# Refining a minibinder against a Microbacteriaceae NlpC/P60 family protein

Target sequence: MALQLFSTDRPAARAAIVATALSYLGTPYVLGGASHSGIDCSGLTMVAYAAAGVSLAHYVPTQDAAGTPISAAAARPGDLVVFDDEDHVGIYMGNGQVLHAPTEGRDVELDSLSTWSGIAYHFTRLI

Starting binder, 63 residues: REIDVYYDPSDEDVEEAARRVLSKFPGKKVRALAFYDPEDNSIYFVLVDDDGNPYIYRERRRR

In silico complex, binder last:
């Protein structure tokens, strides 16, 4: 499903996505979760985008397919970072940083993409 | 309070801008992100306080 946002205030929507995602820092990872009591990687992107009125499926390949590929040079805070053949997703926070729900036993964290060297990832723009 | 501020290009001191905004949250811990969006030529400053409340501030760059 391709989502279209007909807002003349796209930068404000992007800021709302980023702000909402940051409010999940420290939330424990729970597979299938989408709340402050527990959340998984695609759940985080889903709840963040809902703050801008964008409805995403709770499934990384569908989220990735809904957007447009973006080069690393053009990536902006709010864009998706999709890892390793759509196995994992986070929200780009600018300056080489990604916010994501990593895996069972860990919490939502802000991480440097430089620590992912040797792992393929790409950027996908939804708005 | 220490701030993680992710800064995209500006002539302004990121720490000075962050301190100005943080003065609105005395005695609170906040996390902050600042970024420039060329689409509206604005700097967005995004904060989340200890209670999880998000705040967004926007400043149009003069250029």
């Amino acid at each position: 499903m391709a989502l279209q946002l007909f807002s003349t205030d796209r930068p404000a929507a992007r800021a709302a996505i980023v702000a909402t995602a940051l409010s999940y820092l420290g939330t424990p990872y729970v597979l299938g979760g989408a709340s402050h009591s527990g959340i998984d990687c695609s759940g985080l992107t889903m709840v963040a985008y809902a703050a801008a009125g964008v409805s995403l499926a709770h499934y990384v390949p569908t989220q990735d397919a809904a957007g447009t590929p973006i080069s690393a040079a053009a990536a902006r805070p709010g864009d998706l970072v999709v890892f390793d053949d759509e196995d994992h997703v986070g929200i780009y926070m600018g300056n080489g940083q990604v916010l994501h729900a990593p895996t069972e036993g860990r919490d939502v964290e802000l991480d440097s993409l430089s620590t992912w060297s040797g792992i393929a990832y790409h950027f996908t723009r939804l708005i | 309070r220490e701030i993680d501020v992710y800064y995209d290009p500006s002539d302004e001191d990121v720490e000075e801008a962050a301190r100005r905004v943080l003065s609105k949250f005395p005695g609170k811990k906040v996390r902050a992100l600042a970024f420039y969006d060329p689409e509206d030529n604005s700097i967005y400053f995004v904060l989340v306080d200890d209670d999880g409340n998000p705040y967004i501030y926007r400043e149009r760059r003069r250029r």

The site on this NlpC/P60 family protein centered on a helix running from Arg10 to Ser23, with small alanines at 12, 15, 16 and 19. Around it lay the target's loop residues Asp9, Leu25, Arg76, Pro77 and Asn95, and its strand residues Met93, Gln97 and Leu110. The binder faced this surface with a four-stranded sheet.

All structures and effects here came from computation, and none was measured experimentally. Each variant was built on, and compared with, the best design so far, called the incumbent. Mutations are always in the binder.

## 1. Glu39→Asp and Ile56→Thr

The binder's loop residue Glu39 formed a salt bridge with target Arg10 and touched Pro11, while Ile56, in strand 4, covered target Ala15, Ala16 and Ala19. Set against the starting design, this variant showed far inferior predicted binding and was dropped.

No reliable pose emerged. A shorter acid may have struggled to reach the arginine, and threonine offered the alanines less nonpolar surface, but the two effects could not be separated.

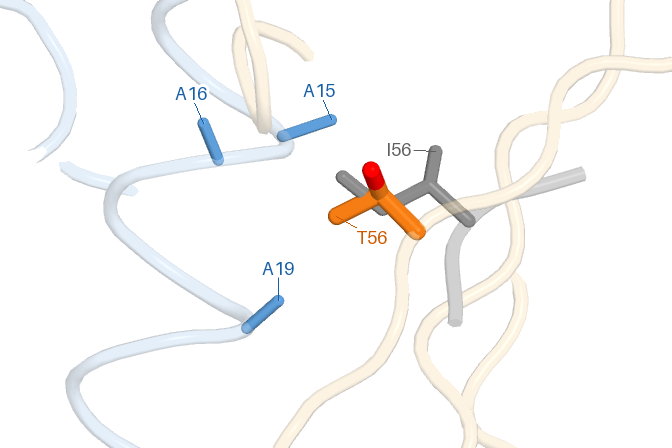
Ile56→Thr laid onto the earlier pose near target Ala15, Ala16 and Ala19, with the old side chain gray, the new one orange and target residues blue. Each close-up shows one of several predicted models, with close polar atoms joined by dashes; only those that persist from model to model count as bonds in the text.

## 2. Pro54→Gln

Pro54, in strand 4, rested on target Ala19. The glutamine version was a stronger predicted hit and became the incumbent.

Gln54 kept that contact, and binder Val46 gained one with target Ala15. Proline lacks a backbone NH and fits poorly in strands, so replacing it may have helped the sheet settle. Later models also showed Gln54 hydrogen bonding to target Thr20.

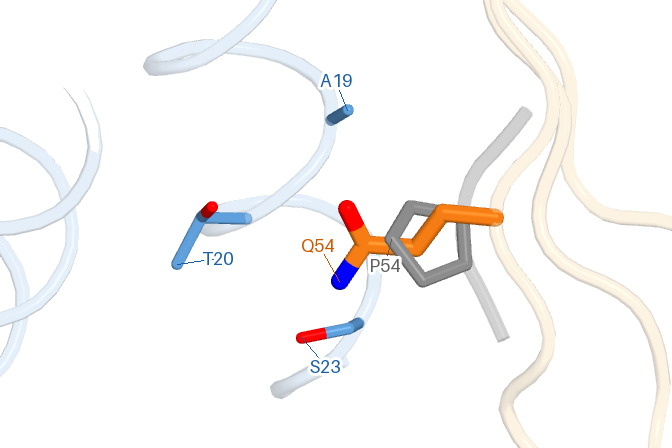
Pro54→Gln with target Ala19, Thr20 and Ser23.

## 3. Phe45→Ile

Phe45, in strand 3, had no consistent contact with the target. Relative to the incumbent, isoleucine made the predicted interaction stronger, and it was carried forward.

Ile45 made no steady contact either, so the interface did not explain the gain. A β-branched residue may simply have suited the strand or the binder's core.

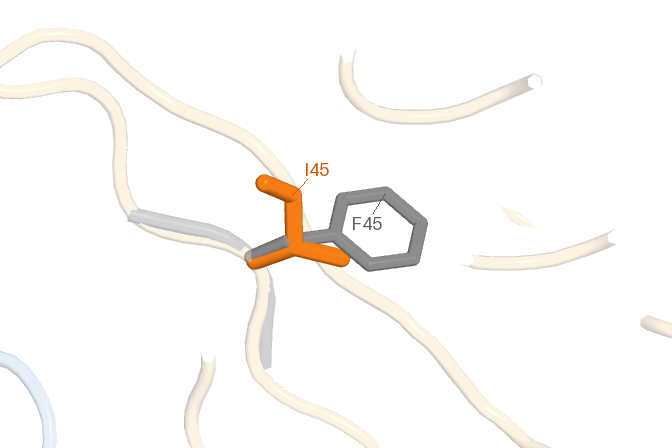
Phe45→Ile, with no target residue close enough to draw.

## 4. Asp40→Ser

The loop residue Asp40 touched target Pro11 and sat near the like charge of target Asp9. With serine there, a great deal of predicted affinity was lost, and the incumbent stayed.

Ser40 still touched Pro11, but neighboring Glu39 no longer packed against target Arg10. Aspartate often stabilizes turns, and holding this loop in shape may have mattered more than relieving the apparent repulsion.

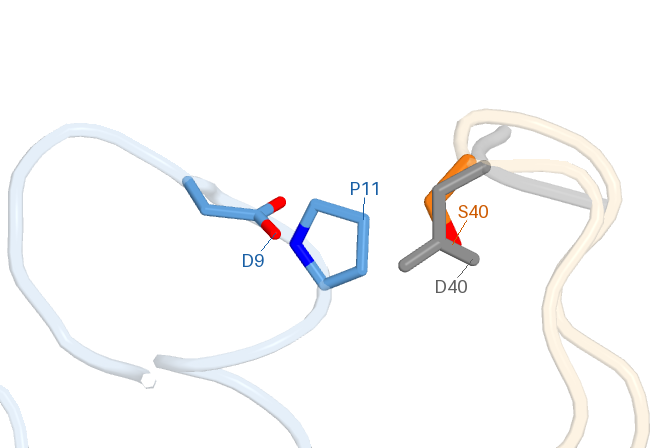
Asp40→Ser with target Asp9 and Pro11.

## 5. Val48→Asn

Val48, in strand 3, lay against target Leu22 and Ser23. The asparagine variant showed essentially no change in computed affinity and was not adopted.

Asn48 kept Ser23, gave up Leu22 and hydrogen bonded to the backbone of target Ala19. The new polar interaction plausibly offset the lost hydrophobic one.

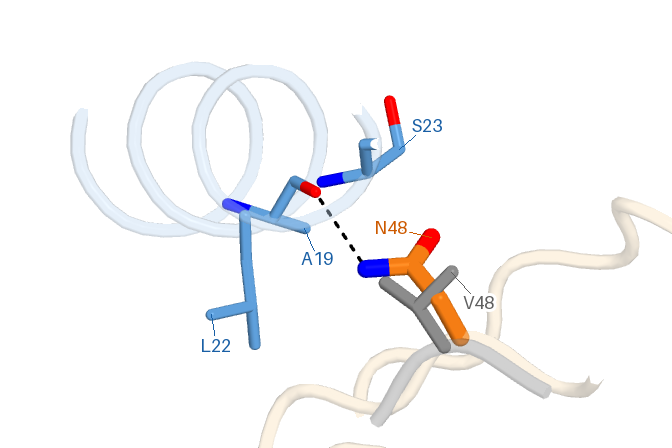
Val48→Asn with target Ala19, Leu22 and Ser23.

## 6. Tyr44→Asp

Tyr44, also in strand 3, spread across target Pro11, Ala12 and Ala15. Against the incumbent, the variant's modelled binding was far inferior, so it was discarded.

Asp44 had no steady target contact. Although binder Val48 picked up target Ala19, Phe35 lost target Ala15, Glu39 lost its packing on target Arg10, and Asp37 lost a salt bridge to target Arg14. A short, charged side chain probably could not replace a ring covering this nonpolar patch.

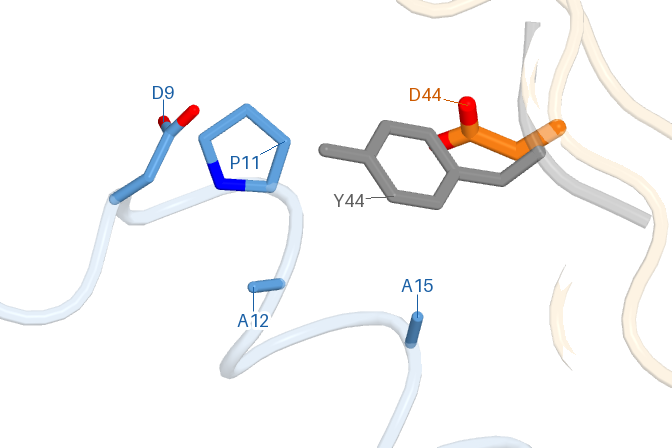
Tyr44→Asp with target Asp9, Pro11, Ala12 and Ala15.

## 7. Asp40→Ser and Gln54→Glu

Asp40 lay by target Asp9 and Pro11, and Gln54 against target Ala19. The double mutant was a much weaker predicted hit and was set aside.

Both positions kept their packing, and binder Tyr7 gained a backbone hydrogen bond to target Asn95. However, Phe35, Asp37 and Glu39 lost the same contacts as in variant 6. Since Asp40→Ser had been very costly alone, this said little about Glu54.

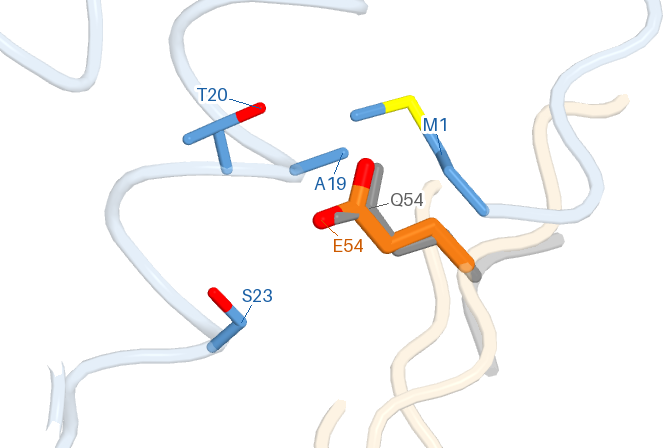
Gln54→Glu with target Met1, Ala19, Thr20 and Ser23.

## 8. Arg31→Leu and Ile56→Leu

Arg31, in strand 2, touched target Leu25 and hydrogen bonded to its backbone, while Ile56 covered the helix alanines. Together these mutations made the predicted interaction weaker than the incumbent's, and neither was kept.

The binder shifted. Leu31 met target Leu110, and Leu56 moved to target Leu5 and Pro11, forming a backbone hydrogen bond with target Gln4. Binder Asp37 lost target Pro11 and Arg14. Leucine's side chain cannot hydrogen bond as arginine's did, which may have loosened the pose, though Leu56 could also have contributed.

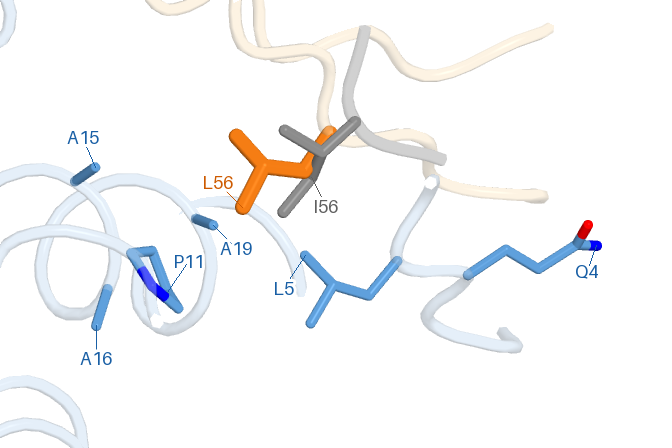
Ile56→Leu with target Gln4, Leu5, Pro11, Ala15, Ala16 and Ala19.

## 9. Asp4→Arg and Gly52→Arg

Neither Asp4, in strand 1, nor Gly52, in strand 4, had a steady target contact. With both changed to arginine, predicted affinity was gained, and this became the incumbent.

Arg52 reached target His36, binder Val48 added target Ala19, and Arg4 remained without a partner. The long side chain at 52 may have extended the interface, but neither mutation was tested alone.

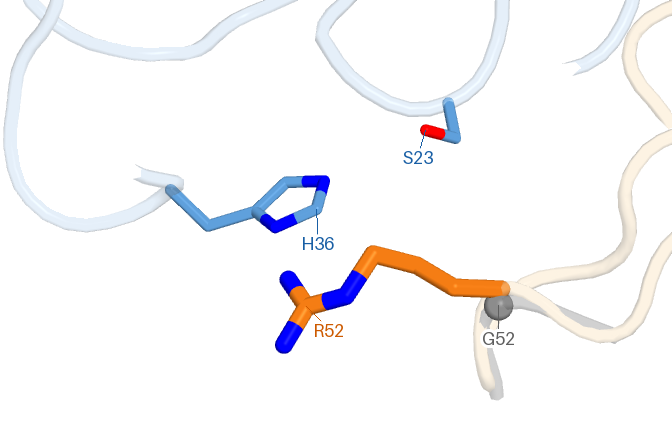
Gly52→Arg with target Ser23 and His36.

## 10. Ile3→Leu, Pro9→Gln and Glu39→Lys

Binder Ile3 touched target Leu25, binder Pro9 grazed target Asn95, and Glu39 bridged to target Arg10 and Arg14. The trio produced a loss in computed affinity and was rejected.

In a shifted pose, Leu3 lost its contact, Gln9 still grazed Asn95, and Lys39 only brushed target Ile127. Binder Asp37 also lost its bridge to target Arg14. Placing a positive charge among arginines was the likeliest cause, though it was not isolated.

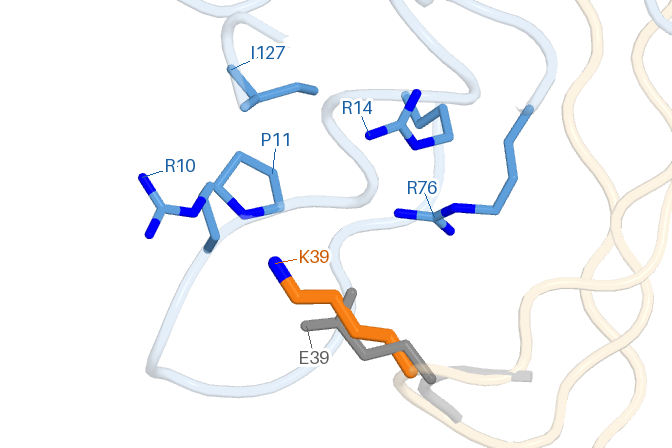
Glu39→Lys with target Arg10, Pro11, Arg14, Arg76 and Ile127.

## 11. Glu16→Ala

Glu16 sat in the binder's helix without a steady target contact. The alanine variant's predicted binding was indistinguishable from that of the incumbent, which stayed.

Binder Ala16 made no contact either, consistent with a position that had little role in recognition.

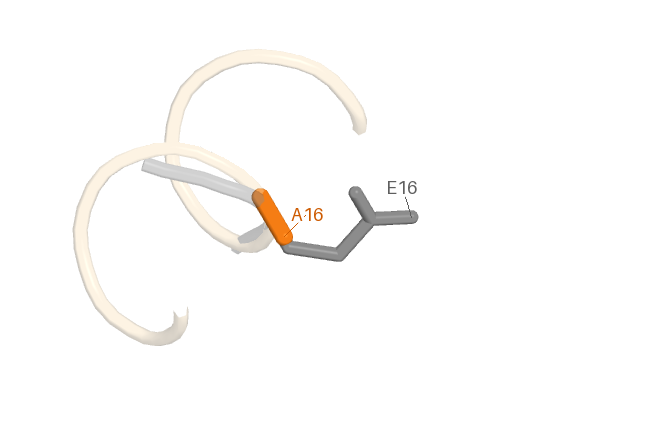
Glu16→Ala, with no target residue close enough to draw.

## 12. Arg31→Ile

Arg31 now hydrogen bonded to the backbone of target Leu22, Ser23 and Leu25, and also lay against Leu25. The isoleucine version was a far weaker predicted hit and was dropped.

The binder adopted a different pose, with Ile31 against target Leu22, Met93 and Leu110. Helix ends expose backbone carbonyls that suit arginine's donors, and hydrophobic contacts apparently could not substitute. Variant 8 had pointed the same way.

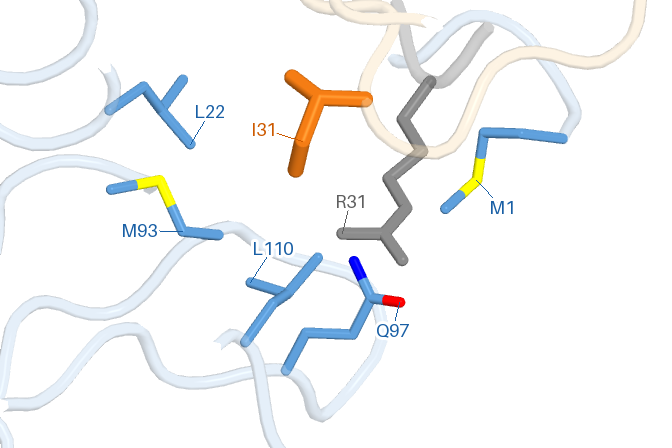
Arg31→Ile, with the old binder laid onto the new pose, near target Met1, Leu22, Met93, Gln97 and Leu110.

## 13. Phe35→Val

Phe35, in strand 2, touched target Ala15 and Pro77. Relative to the incumbent, valine made the modelled interaction much weaker, and it was not kept.

Val35 retained only Pro77. The smaller side chain probably left unfilled the space that the ring had occupied between the target's helix and loop.

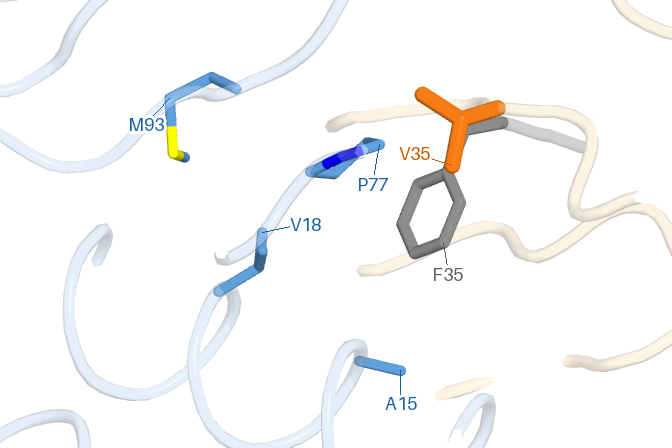
Phe35→Val with target Ala15, Val18, Pro77 and Met93.

## 14. Phe35→Gly and Asp37→Gly

Phe35 lay against target Ala15 and Pro77, while Asp37 touched target Pro11 and bridged to Arg14. With glycine at both positions, predicted affinity fell sharply, and the incumbent stayed.

The binder could not be placed with confidence. Losing a ring and a charge while making the strand more flexible could account for that, in unknown proportions.

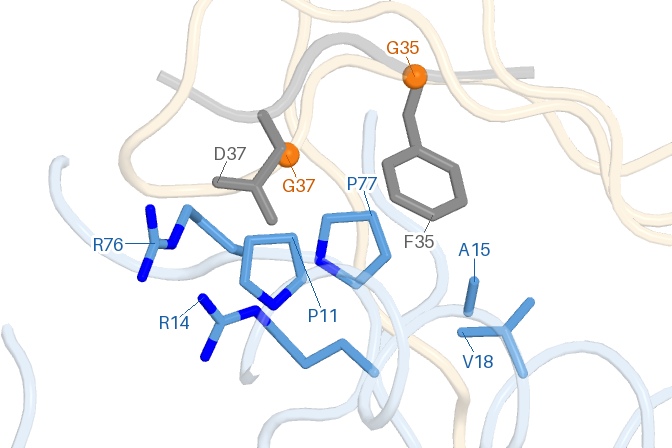
Asp37→Gly and Phe35→Gly laid onto the earlier pose near target Pro11, Arg14, Ala15, Val18, Arg76 and Pro77.

## 15. Ala32→Ile, Pro38→Met and Gln54→Tyr

Ala32 grazed target Leu22, Pro38 touched target Arg76, and Gln54 met target Ala19 while hydrogen bonding to Thr20. This variant showed a large loss in computed affinity and was discarded.

No dependable pose was found. All three replacements were bulkier, so crowding was plausible, as was a loop loosened by losing its proline. No single mutation could be blamed.

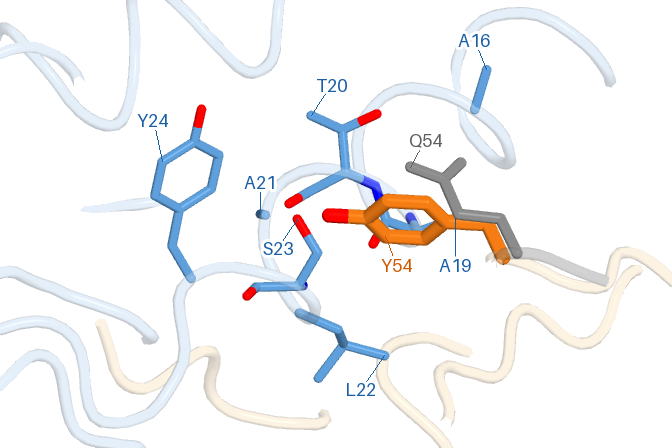
Gln54→Tyr laid onto the earlier pose near target Ala16 and the stretch from Ala19 to Tyr24.

## 16. Asp37→Pro, Glu39→Gln and Val46→Phe

Asp37 bridged to target Arg14, Glu39 to target Arg10 and Arg14, and Val46 sat on target Ala15, Val18 and Ala19. Set against the incumbent, the variant had far inferior predicted binding and was rejected.

Again the pose was uncertain. The mutations neutralized both acids, put proline in a strand and placed a large ring where valine had fitted closely. Any of these might have been enough.

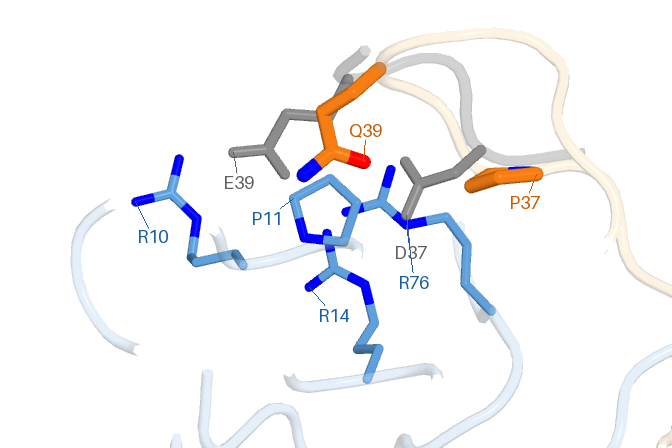
Glu39→Gln and Asp37→Pro laid onto the earlier pose near target Arg10, Pro11, Arg14 and Arg76.

## 17. Pro26→Arg, Phe35→Tyr and Leu47→Val

Pro26, in a loop, and Leu47, in strand 3, had no steady target contacts, while Phe35 touched target Ala15 and Pro77. The triple mutant was a stronger predicted hit and became the incumbent.

Arg26 and Val47 stayed off the target, Tyr35 kept Pro77, and binder Arg31 gained packing on target Leu22. These contacts did not show which mutation helped. Tyrosine lost the Ala15 contact just as valine had, suggesting that aromatic bulk at 35 mattered more than that particular contact.

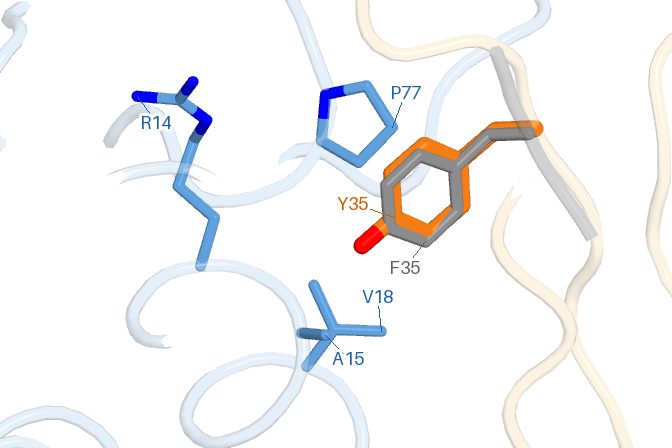
Phe35→Tyr with target Arg14, Ala15, Val18 and Pro77.

## 18. Leu33→Ile and Val48→Leu

Leu33, in strand 2, touched target Val18 and Met93, and Val48 touched target Ala19, Leu22 and Ser23. The pair made the predicted interaction weaker than the incumbent's and was dropped.

Leu48 kept the same partners, but Ile33 lost Val18 and binder Val46 lost target Ala15. Altered branching at 33 or extra bulk at 48 may have disturbed the close fit of sheet to helix.

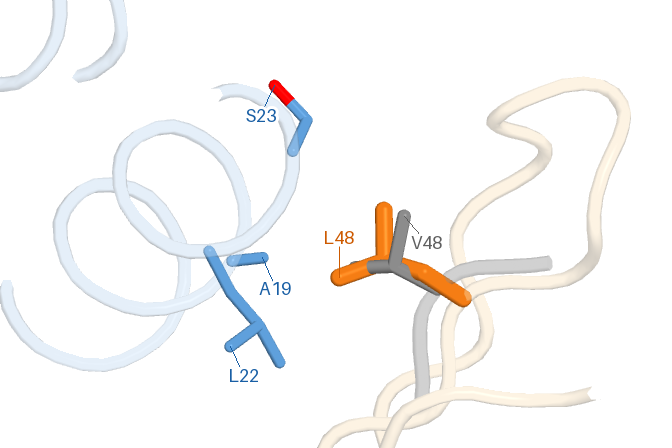
Val48→Leu with target Ala19, Leu22 and Ser23.

## 19. Lys29→Arg and Ser42→Asn

Neither Lys29, in a loop, nor Ser42, in strand 3, had a steady target contact. Predicted affinity was neither gained nor lost appreciably, so the incumbent stayed.

Both new residues remained off the target. Binder Arg58 formed a salt bridge with target Asp9, without evident benefit.

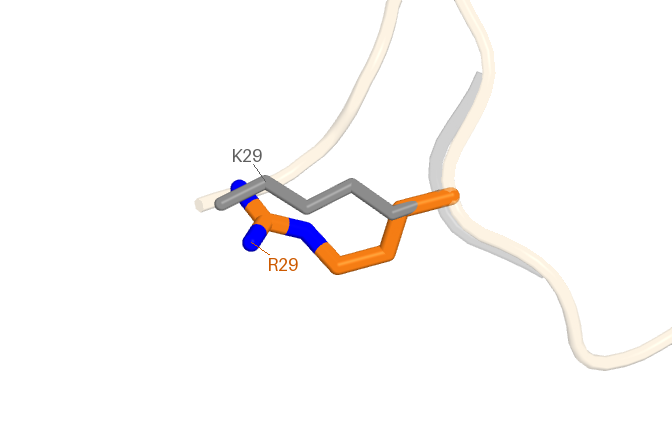
Lys29→Arg, with no target residue close enough to draw.

## The resulting design

Variant 17 was the best overall, with a confidently modelled interface and far better predicted binding than the start. It carried Asp4→Arg, Pro26→Arg, Phe35→Tyr, Phe45→Ile, Leu47→Val, Gly52→Arg and Pro54→Gln.

Final sequence: REIRVYYDPSDEDVEEAARRVLSKFRGKKVRALAYYDPEDNSIYIVVVDDDRNQYIYRERRRR

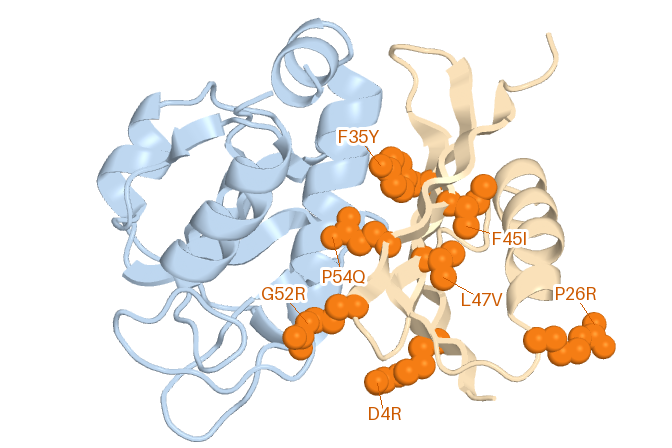
The final complex, with the target pale blue, the binder pale orange and side chains that differ from the start as orange spheres.

## What this target wants from a binder

The predictions favored a closely fitting nonpolar sheet over the target helix, with Leu33, Val46 and Ile56 covering target Ala15, Val18, Ala19 and Met93. They favored aromatic rings at binder positions 35, against target Pro77, and 44, over target Pro11 and Ala15. Position 48 accepted either valine or asparagine.

Polar anchors flanked this patch. At one end, the models preferred binder Arg31, hydrogen bonding to the target backbone around Leu22 and Leu25. At the other, they preferred Asp37 and Glu39 facing target Arg10, Arg14 and Arg76, although those acids were only changed alongside other residues. Binder Asp40 was worth keeping despite the nearby target Asp9. Gains came with Gln54 by target Thr20, with Ile45 away from the interface and, as part of a pair, with Arg52 by target His36.

The predictions argued most clearly against a hydrophobic residue at 31, small side chains at 35 or 44, and serine at 40. More tentatively, they disfavored removing or reversing the charges at 37 and 39 and adding bulk where the sheet already fitted the helix.